Seventeen-free guard aside, the binder's story begins with its target.

The surface covered by this binder on ribosomal RNA small subunit methyltransferase B, from Enterobacterales, was a mostly helical patch rich in leucine and methionine, with loops and polar side chains around its rim. The binder was a 63-residue miniprotein that laid two helices across it. All the structures and effects on binding described here were computed predictions, not laboratory measurements.

Target sequence: MKNNYNLRSIAAQTIGQVLDQGQSLSTLLPALNNKISDKDRALLQELCFGTLRVLPQLEWCIQQLMAKPMVGKQRTLHYLLMVGMYQLLYTRIPAHAAWRKRSMARWR

Starting binder: MDKEEEKYLKTIIKLFKYLLKNLKKKIKKNAKKGTPKAKKLNPILKYIKIRMERFIEDLEEEL

The predicted pose of the binder on its target:
Amino acid sequence: MKNNYNLRSIAAQTIGQVLDQGQSLSTLLPALNNKISDKDRALLQELCFGTLRVLPQLEWCIQQLMAKPMVGKQRTLHYLLMVGMYQLLYTRIPAHAAWRKRSMARWR
Amino acid sequence: MDKEEEKYLKTIIKLFKYLLKNLKKKIKKNAKKGTPKAKKLNPILKYIKIRMERFIEDLEEEL
Repeated sequence: MKNNYNLRSIAAQTIGQVLDQGQSLSTLLPALNNKISDKDRALLQELCFGTLRVLPQLEWCIQQLMAKPMVGKQRTLHYLLMVGMYQLLYTRIPAHAAWRKRSMARWR
Repeated sequence: MDKEEEKYLKTIIKLFKYLLKNLKKKIKKNAKKGTPKAKKLNPILKYIKIRMERFIEDLEEEL
């Protein structure tokens, strides 16, 4: 199964393994390397490490917006929210991330 | 994009649209309350709203 994945979903599952099962990113991420492209590997690492780095801030944001907590079977969905909240708050919106390639010319 | 990737993307879009609806309700409720806490929180929520709207648009373009 090549390229048959959503990187945000992989990140959410990986974060769930860290938080719920006590596994480490240093173990989990290399195990995924042969299933994802080199470009996606760097992005996956950013999503996983970044989300965990600001986890309390993301939990606070989600708590402000949710009518009730996501528990039990909804935990993977909760981690997907955390990854998405990380992207929208702490990174550029990704579909047109090239916006800075040419606008960096203003650095002159 | 295959069927499974499309399904995940649609799920994410649905989820963030639900959050955006709740965020808009909270902004309106806070504006009605007018308490110091609500006044302090609402600018932050409005910033998140703008970022969330752009995030959803970008996700829909991936679709």

A script chose each swap and applied it to the running best, which began as the starting binder.

The first step was L23Q, in the binder's first helix, where Leu23 rested against the target's Leu65. The swap was predicted to be harmful. Gln23 still met Leu65, but the binder shifted, losing contacts with the target's Met66 and Gln64 and a hydrogen bond to its Thr91 backbone. Binder Arg51 also ended up near the like charge of target Arg92. Glutamine reaches farther than leucine and may have fitted poorly.

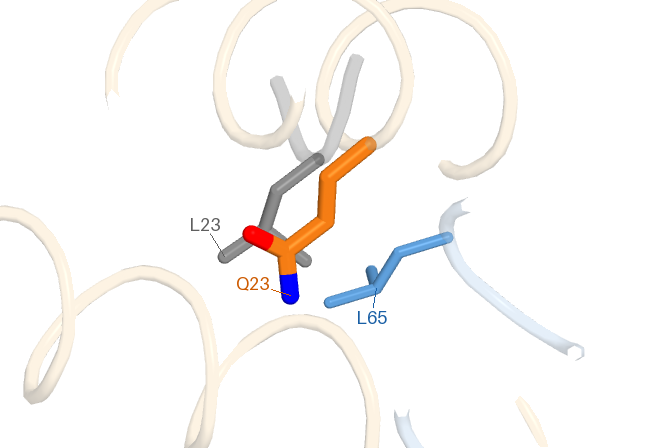
L23Q beside target Leu65, with the old side chain in gray, the new one in orange and the target in blue. Throughout, dashed lines are the polar contacts of just the one model drawn; the text goes by what most predictions agree on, which may be fewer bonds.

I44V shortened Ile44, a second-helix residue with no consistent target contact. The variant scored level with the running best. Valine found no partner either, which probably explained the indifference, although binder Phe55 lost touch with target Ile93.

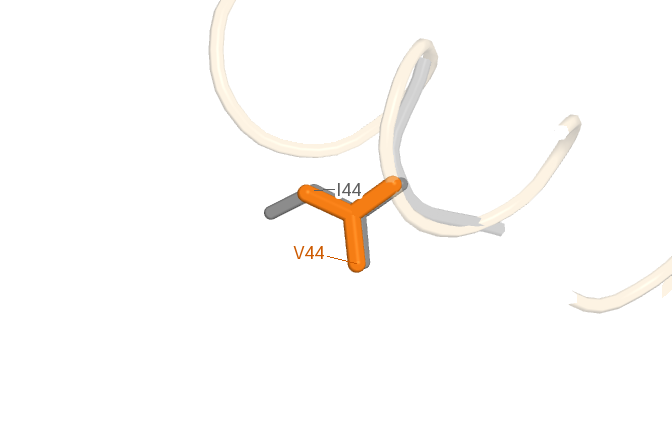
I44V, with no target residue near enough to draw.

Next came M52Y, at a second-helix methionine that leaned on the target's Leu88. It underperformed badly in silico. The binder could no longer be placed on the target with confidence, so its new contacts were unknown. A rigid aromatic ring may have been too bulky for a space that suited flexible methionine.

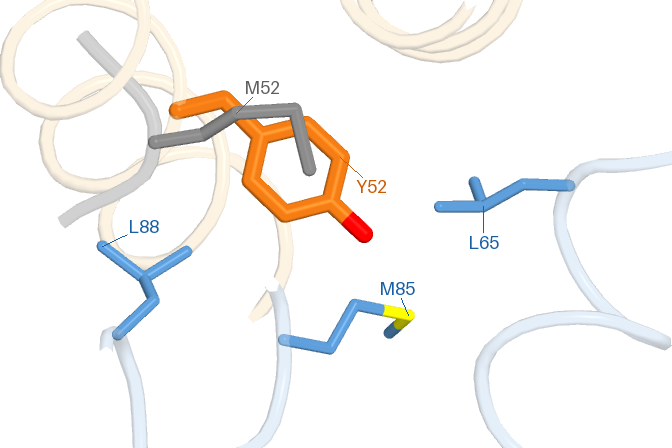
M52Y with target Leu65, Met85 and Leu88.

E5K reversed the charge of Glu5, which grazed the target's Tyr5 and Asn6 from the start of the first helix. This was predicted to be harmless, but no improvement. Lys5 lay against Tyr5 and hydrogen-bonded to the target's Asn3 backbone. Elsewhere, a contact with target Met70 appeared while those with Met66 and Ile93 vanished, so gains and losses may have canceled.

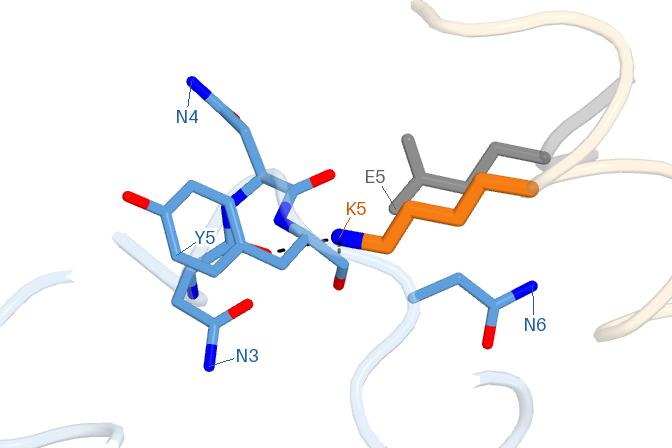
E5K near target Asn3, Asn4, Tyr5 and Asn6, with the old binder laid onto the new pose.

One helical turn along, L9F replaced a leucine that only brushed the target's Asn6 and Arg8. The swap was computed to be unfavorable. Phe9 made no lasting contact, the binder moved, and the salt bridge from its Glu62 to target Arg8 broke, as did the contact between its Phe55 and target Ile93. The larger ring apparently disturbed the fit without adding anything.

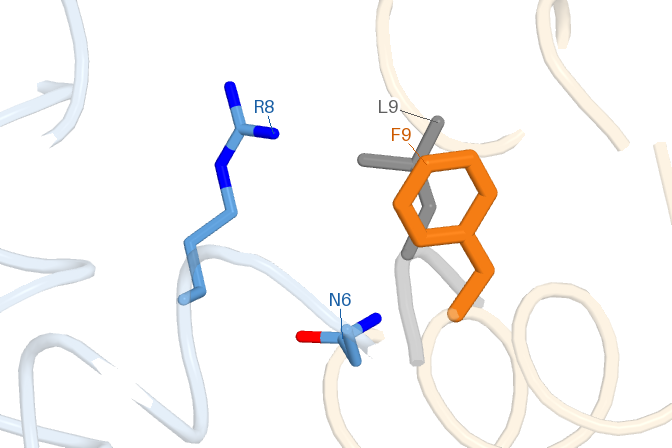
L9F with target Asn6 and Arg8.

F55D put aspartate in place of Phe55, whose ring extended from the second helix onto the target's Gly84, Gln87, Leu88 and Ile93. It scored far below the running best. No reliable bound arrangement emerged. Glycine has no side chain and can leave a hollow on a helix, which a ring would likely cover much better than a short, charged group.

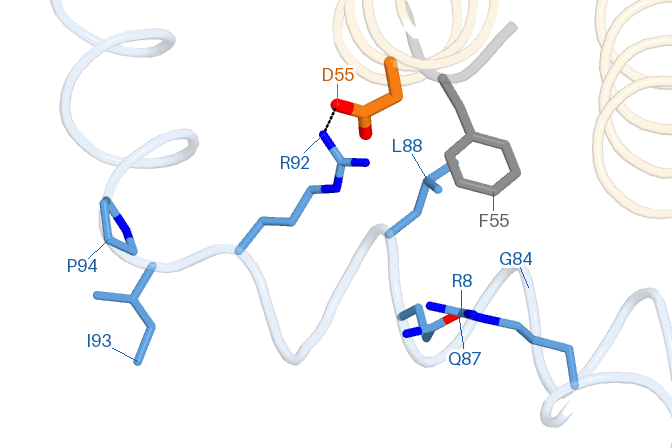
F55D amid target residues including Gly84, Gln87, Leu88 and Ile93.

F55L exchanged the same ring, with the same partners, for leucine. This was predicted to be very harmful. Again the binder's placement was uncertain, suggesting that hydrophobicity alone was insufficient and that the ring's size or flatness mattered.

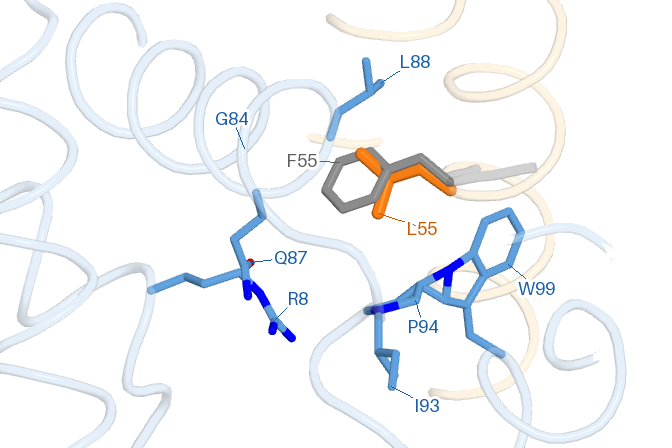
F55L amid target residues including Arg8, Gly84, Gln87, Leu88 and Ile93.

D58M changed Asp58, which sat on the second helix against the target's Ile93 and Ala95. The variant outperformed the starting binder in silico and became the running best. Met58 kept the Ile93 contact, and binder Arg51 now reached that residue too. An oily, flexible side chain was plausibly a better neighbor for isoleucine than a carboxylate, which prefers water.

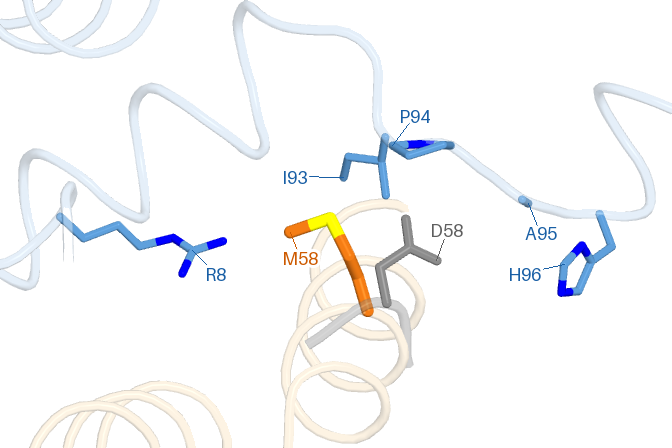
D58M with target Arg8, Ile93, Pro94, Ala95 and His96.

Back on the first helix, I12E replaced an isoleucine that touched the target's Arg8 and Leu80. The swap was computed to be favorable and was carried forward with D58M. Glu12 retained both contacts while adding a salt bridge to Arg8 and a hydrogen bond to target Asn6. Binder Glu5 and Tyr18 gained hydrogen bonds to the target backbone, and Phe55 reached Arg8, though contacts with target Leu77 and Trp60 were lost. Glutamate probably suited this boundary because its carbon stem could pack while its charged tip engaged the polar rim.

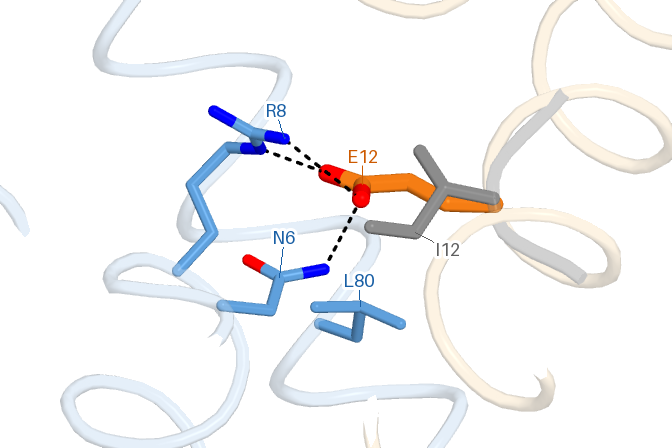
I12E with target Asn6, Arg8 and Leu80.

F55G removed the side chain of Phe55, which by now lay against the target's Arg8, Gly84, Gln87 and Leu88. The result scored far below the running best. Gly55 scarcely reached Leu88, and the binder shifted, gaining contacts with target Trp60 and Leu89 while its Glu5 let go of target Tyr5 and Asn6. Losing the ring likely left a gap, and glycine may also have loosened the helix.

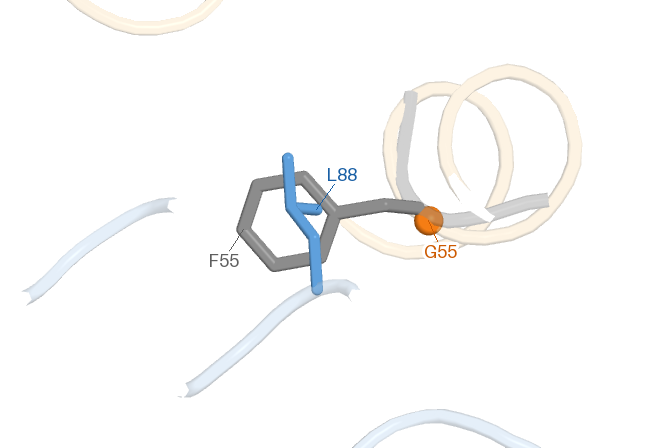
F55G near target Leu88, with the old binder laid onto the new pose.

I50E introduced a charge at Ile50, a second-helix position with no regular partner on the target. It was predicted to be harmless, and the running best stayed as it was. Glu50 also stayed clear of the target, presumably leaving its charge in water.

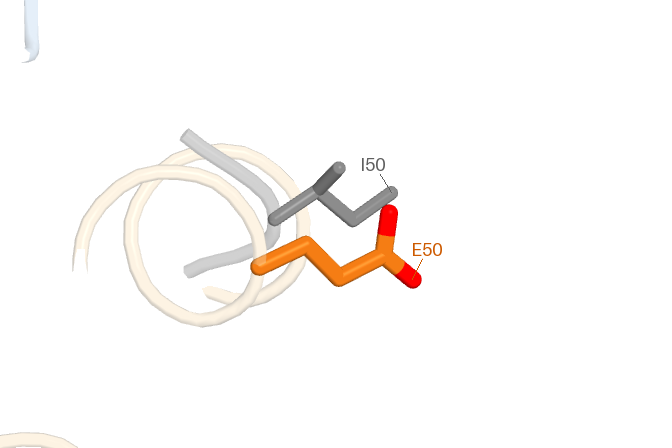
I50E, with no target residue within drawing range.

R54A trimmed Arg54, which rested on the target's Ile93. The computed effect was neutral. Ala54 touched target Ala98 instead, and binder Phe55 picked up Ile93, perhaps making up for the missing arginine.

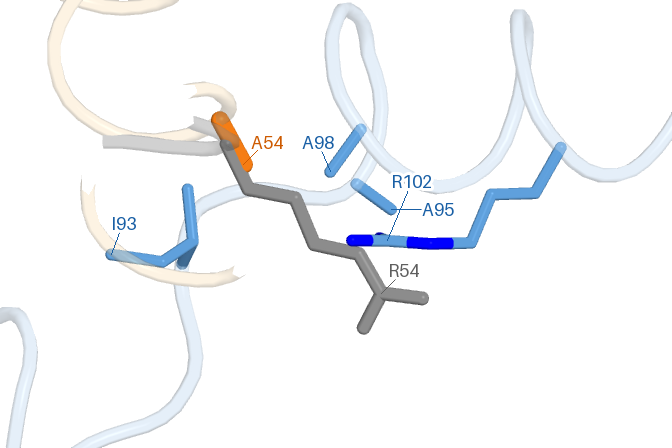
R54A with target Ile93, Ala95, Ala98 and Arg102.

L23N returned to binder Leu23 and its contact with target Leu65. This swap was predicted to be helpful and joined the running best. Asn23 stayed against Leu65, binder Lys26 gained a hydrogen bond to the target's Gln64 backbone, and binder Leu15 and Leu41 regained target Leu77 and Trp60, respectively. A hydrogen bond to target Ala67 and a contact with Leu89 were lost. Asparagine carries the same amide as glutamine but is closer to leucine in length, so reach may explain the opposite results. The comparison was imperfect, since two other swaps had been adopted in between.

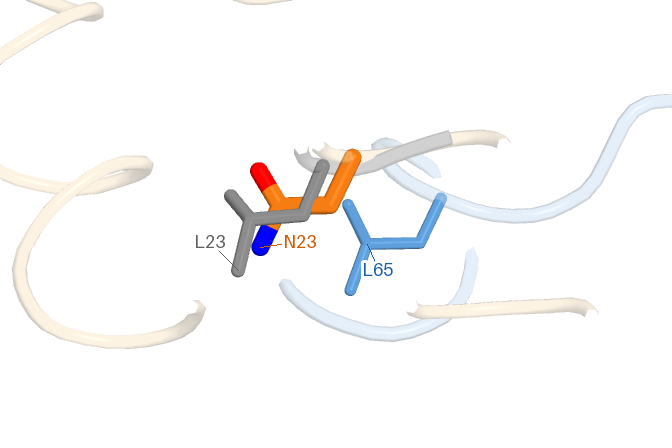
L23N beside target Leu65.

F55L was then tried on this updated binder, where Phe55 still met the target's Arg8, Gly84, Gln87 and Leu88. It underperformed by a wide margin in silico. This time the contacts could be read: Leu55 held Gly84 and Leu88 but missed Arg8 and Gln87. Leucine seemed too small to span the whole site.

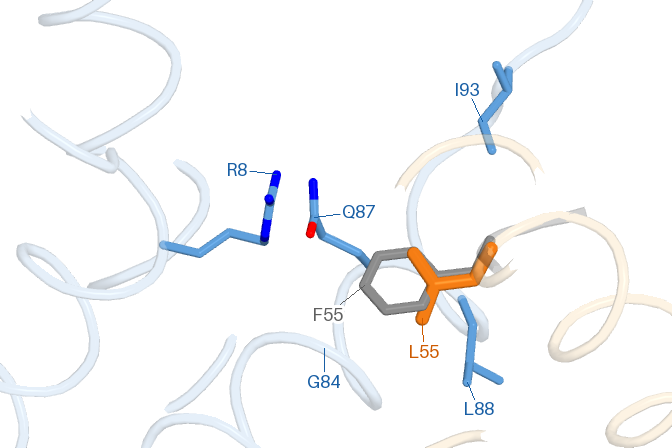
F55L with target Arg8, Gly84, Gln87, Leu88 and Ile93.

E61D shortened Glu61, which skimmed the target's His96 near the end of the second helix. It scored about even with the running best. Asp61 made only a glancing contact with target Ala97, and keeping the same charge at the periphery probably changed little.

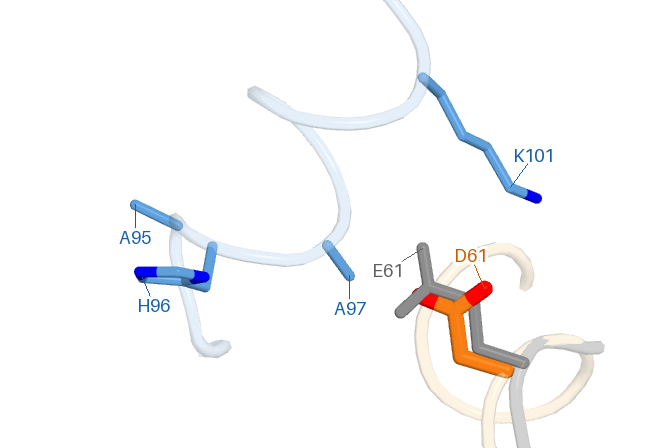
E61D with target Ala95, His96, Ala97 and Lys101.

E6L placed leucine at Glu6, a first-helix residue that had no persistent contact with the target. The swap was computed to be neither favorable nor unfavorable. Leu6 formed none either, so the added hydrophobic surface apparently had nothing to cover.

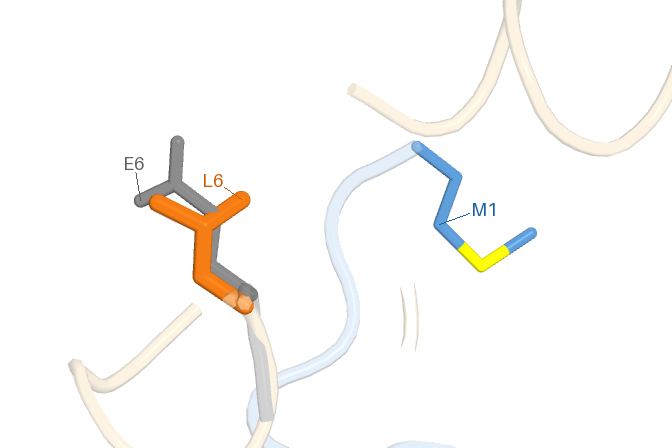
E6L near target Met1.

D2R reversed the charge of Asp2, in the binder's opening loop, which lightly touched the target's Asn4. It was predicted to be harmless but was not kept. Arg2 settled more fully against Asn4, though a contact between flexible chain ends may be worth little.

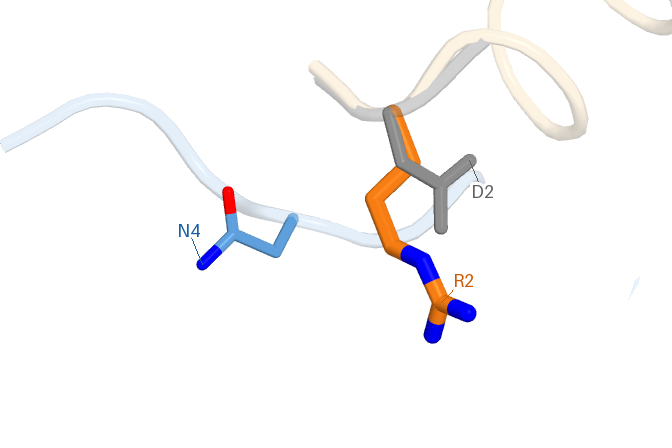
D2R beside target Asn4.

The overall best design carried D58M, I12E and L23N. It scored far above the starting binder, and its interface was predicted with confidence.

Final binder: MDKEEEKYLKTEIKLFKYLLKNNKKKIKKNAKKGTPKAKKLNPILKYIKIRMERFIEMLEEEL

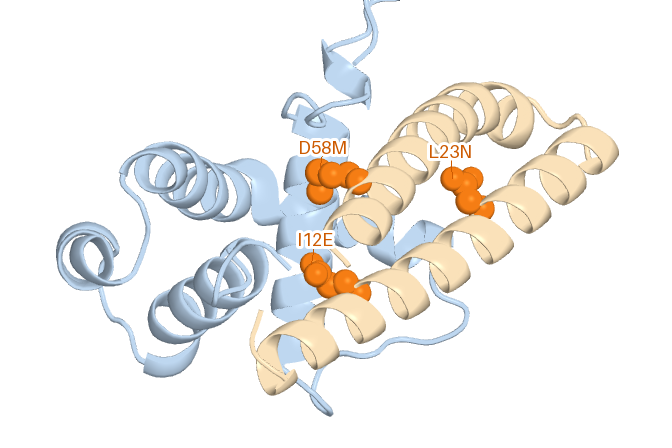
The final complex, with the target in pale blue, the binder in pale orange and the side chains changed by I12E, L23N and D58M as orange spheres.

For this target, the predictions favored a hydrophobic center with a well-matched rim. Binder position 55 called for phenylalanine across the target's Arg8, Gly84, Gln87 and Leu88, and position 52 preferred methionine to tyrosine against Leu88. Binder Phe16 and Leu19 covered the neighboring patch around target Leu81, although no swap tested them. Toward the edges, the favored binder residues were glutamate at 12 facing target Arg8 and Asn6, methionine at 58 against target Ile93 and Pro94, and compact asparagine at 23 beside target Leu65.

The predictions argued against leucine, aspartate or glycine at binder position 55, tyrosine at 52, phenylalanine at 9 and glutamine at 23. The swaps tried at 2, 5, 6, 44, 50, 54 and 61 made little difference. Each predicted gain came from refitting a side chain that already rested on the target.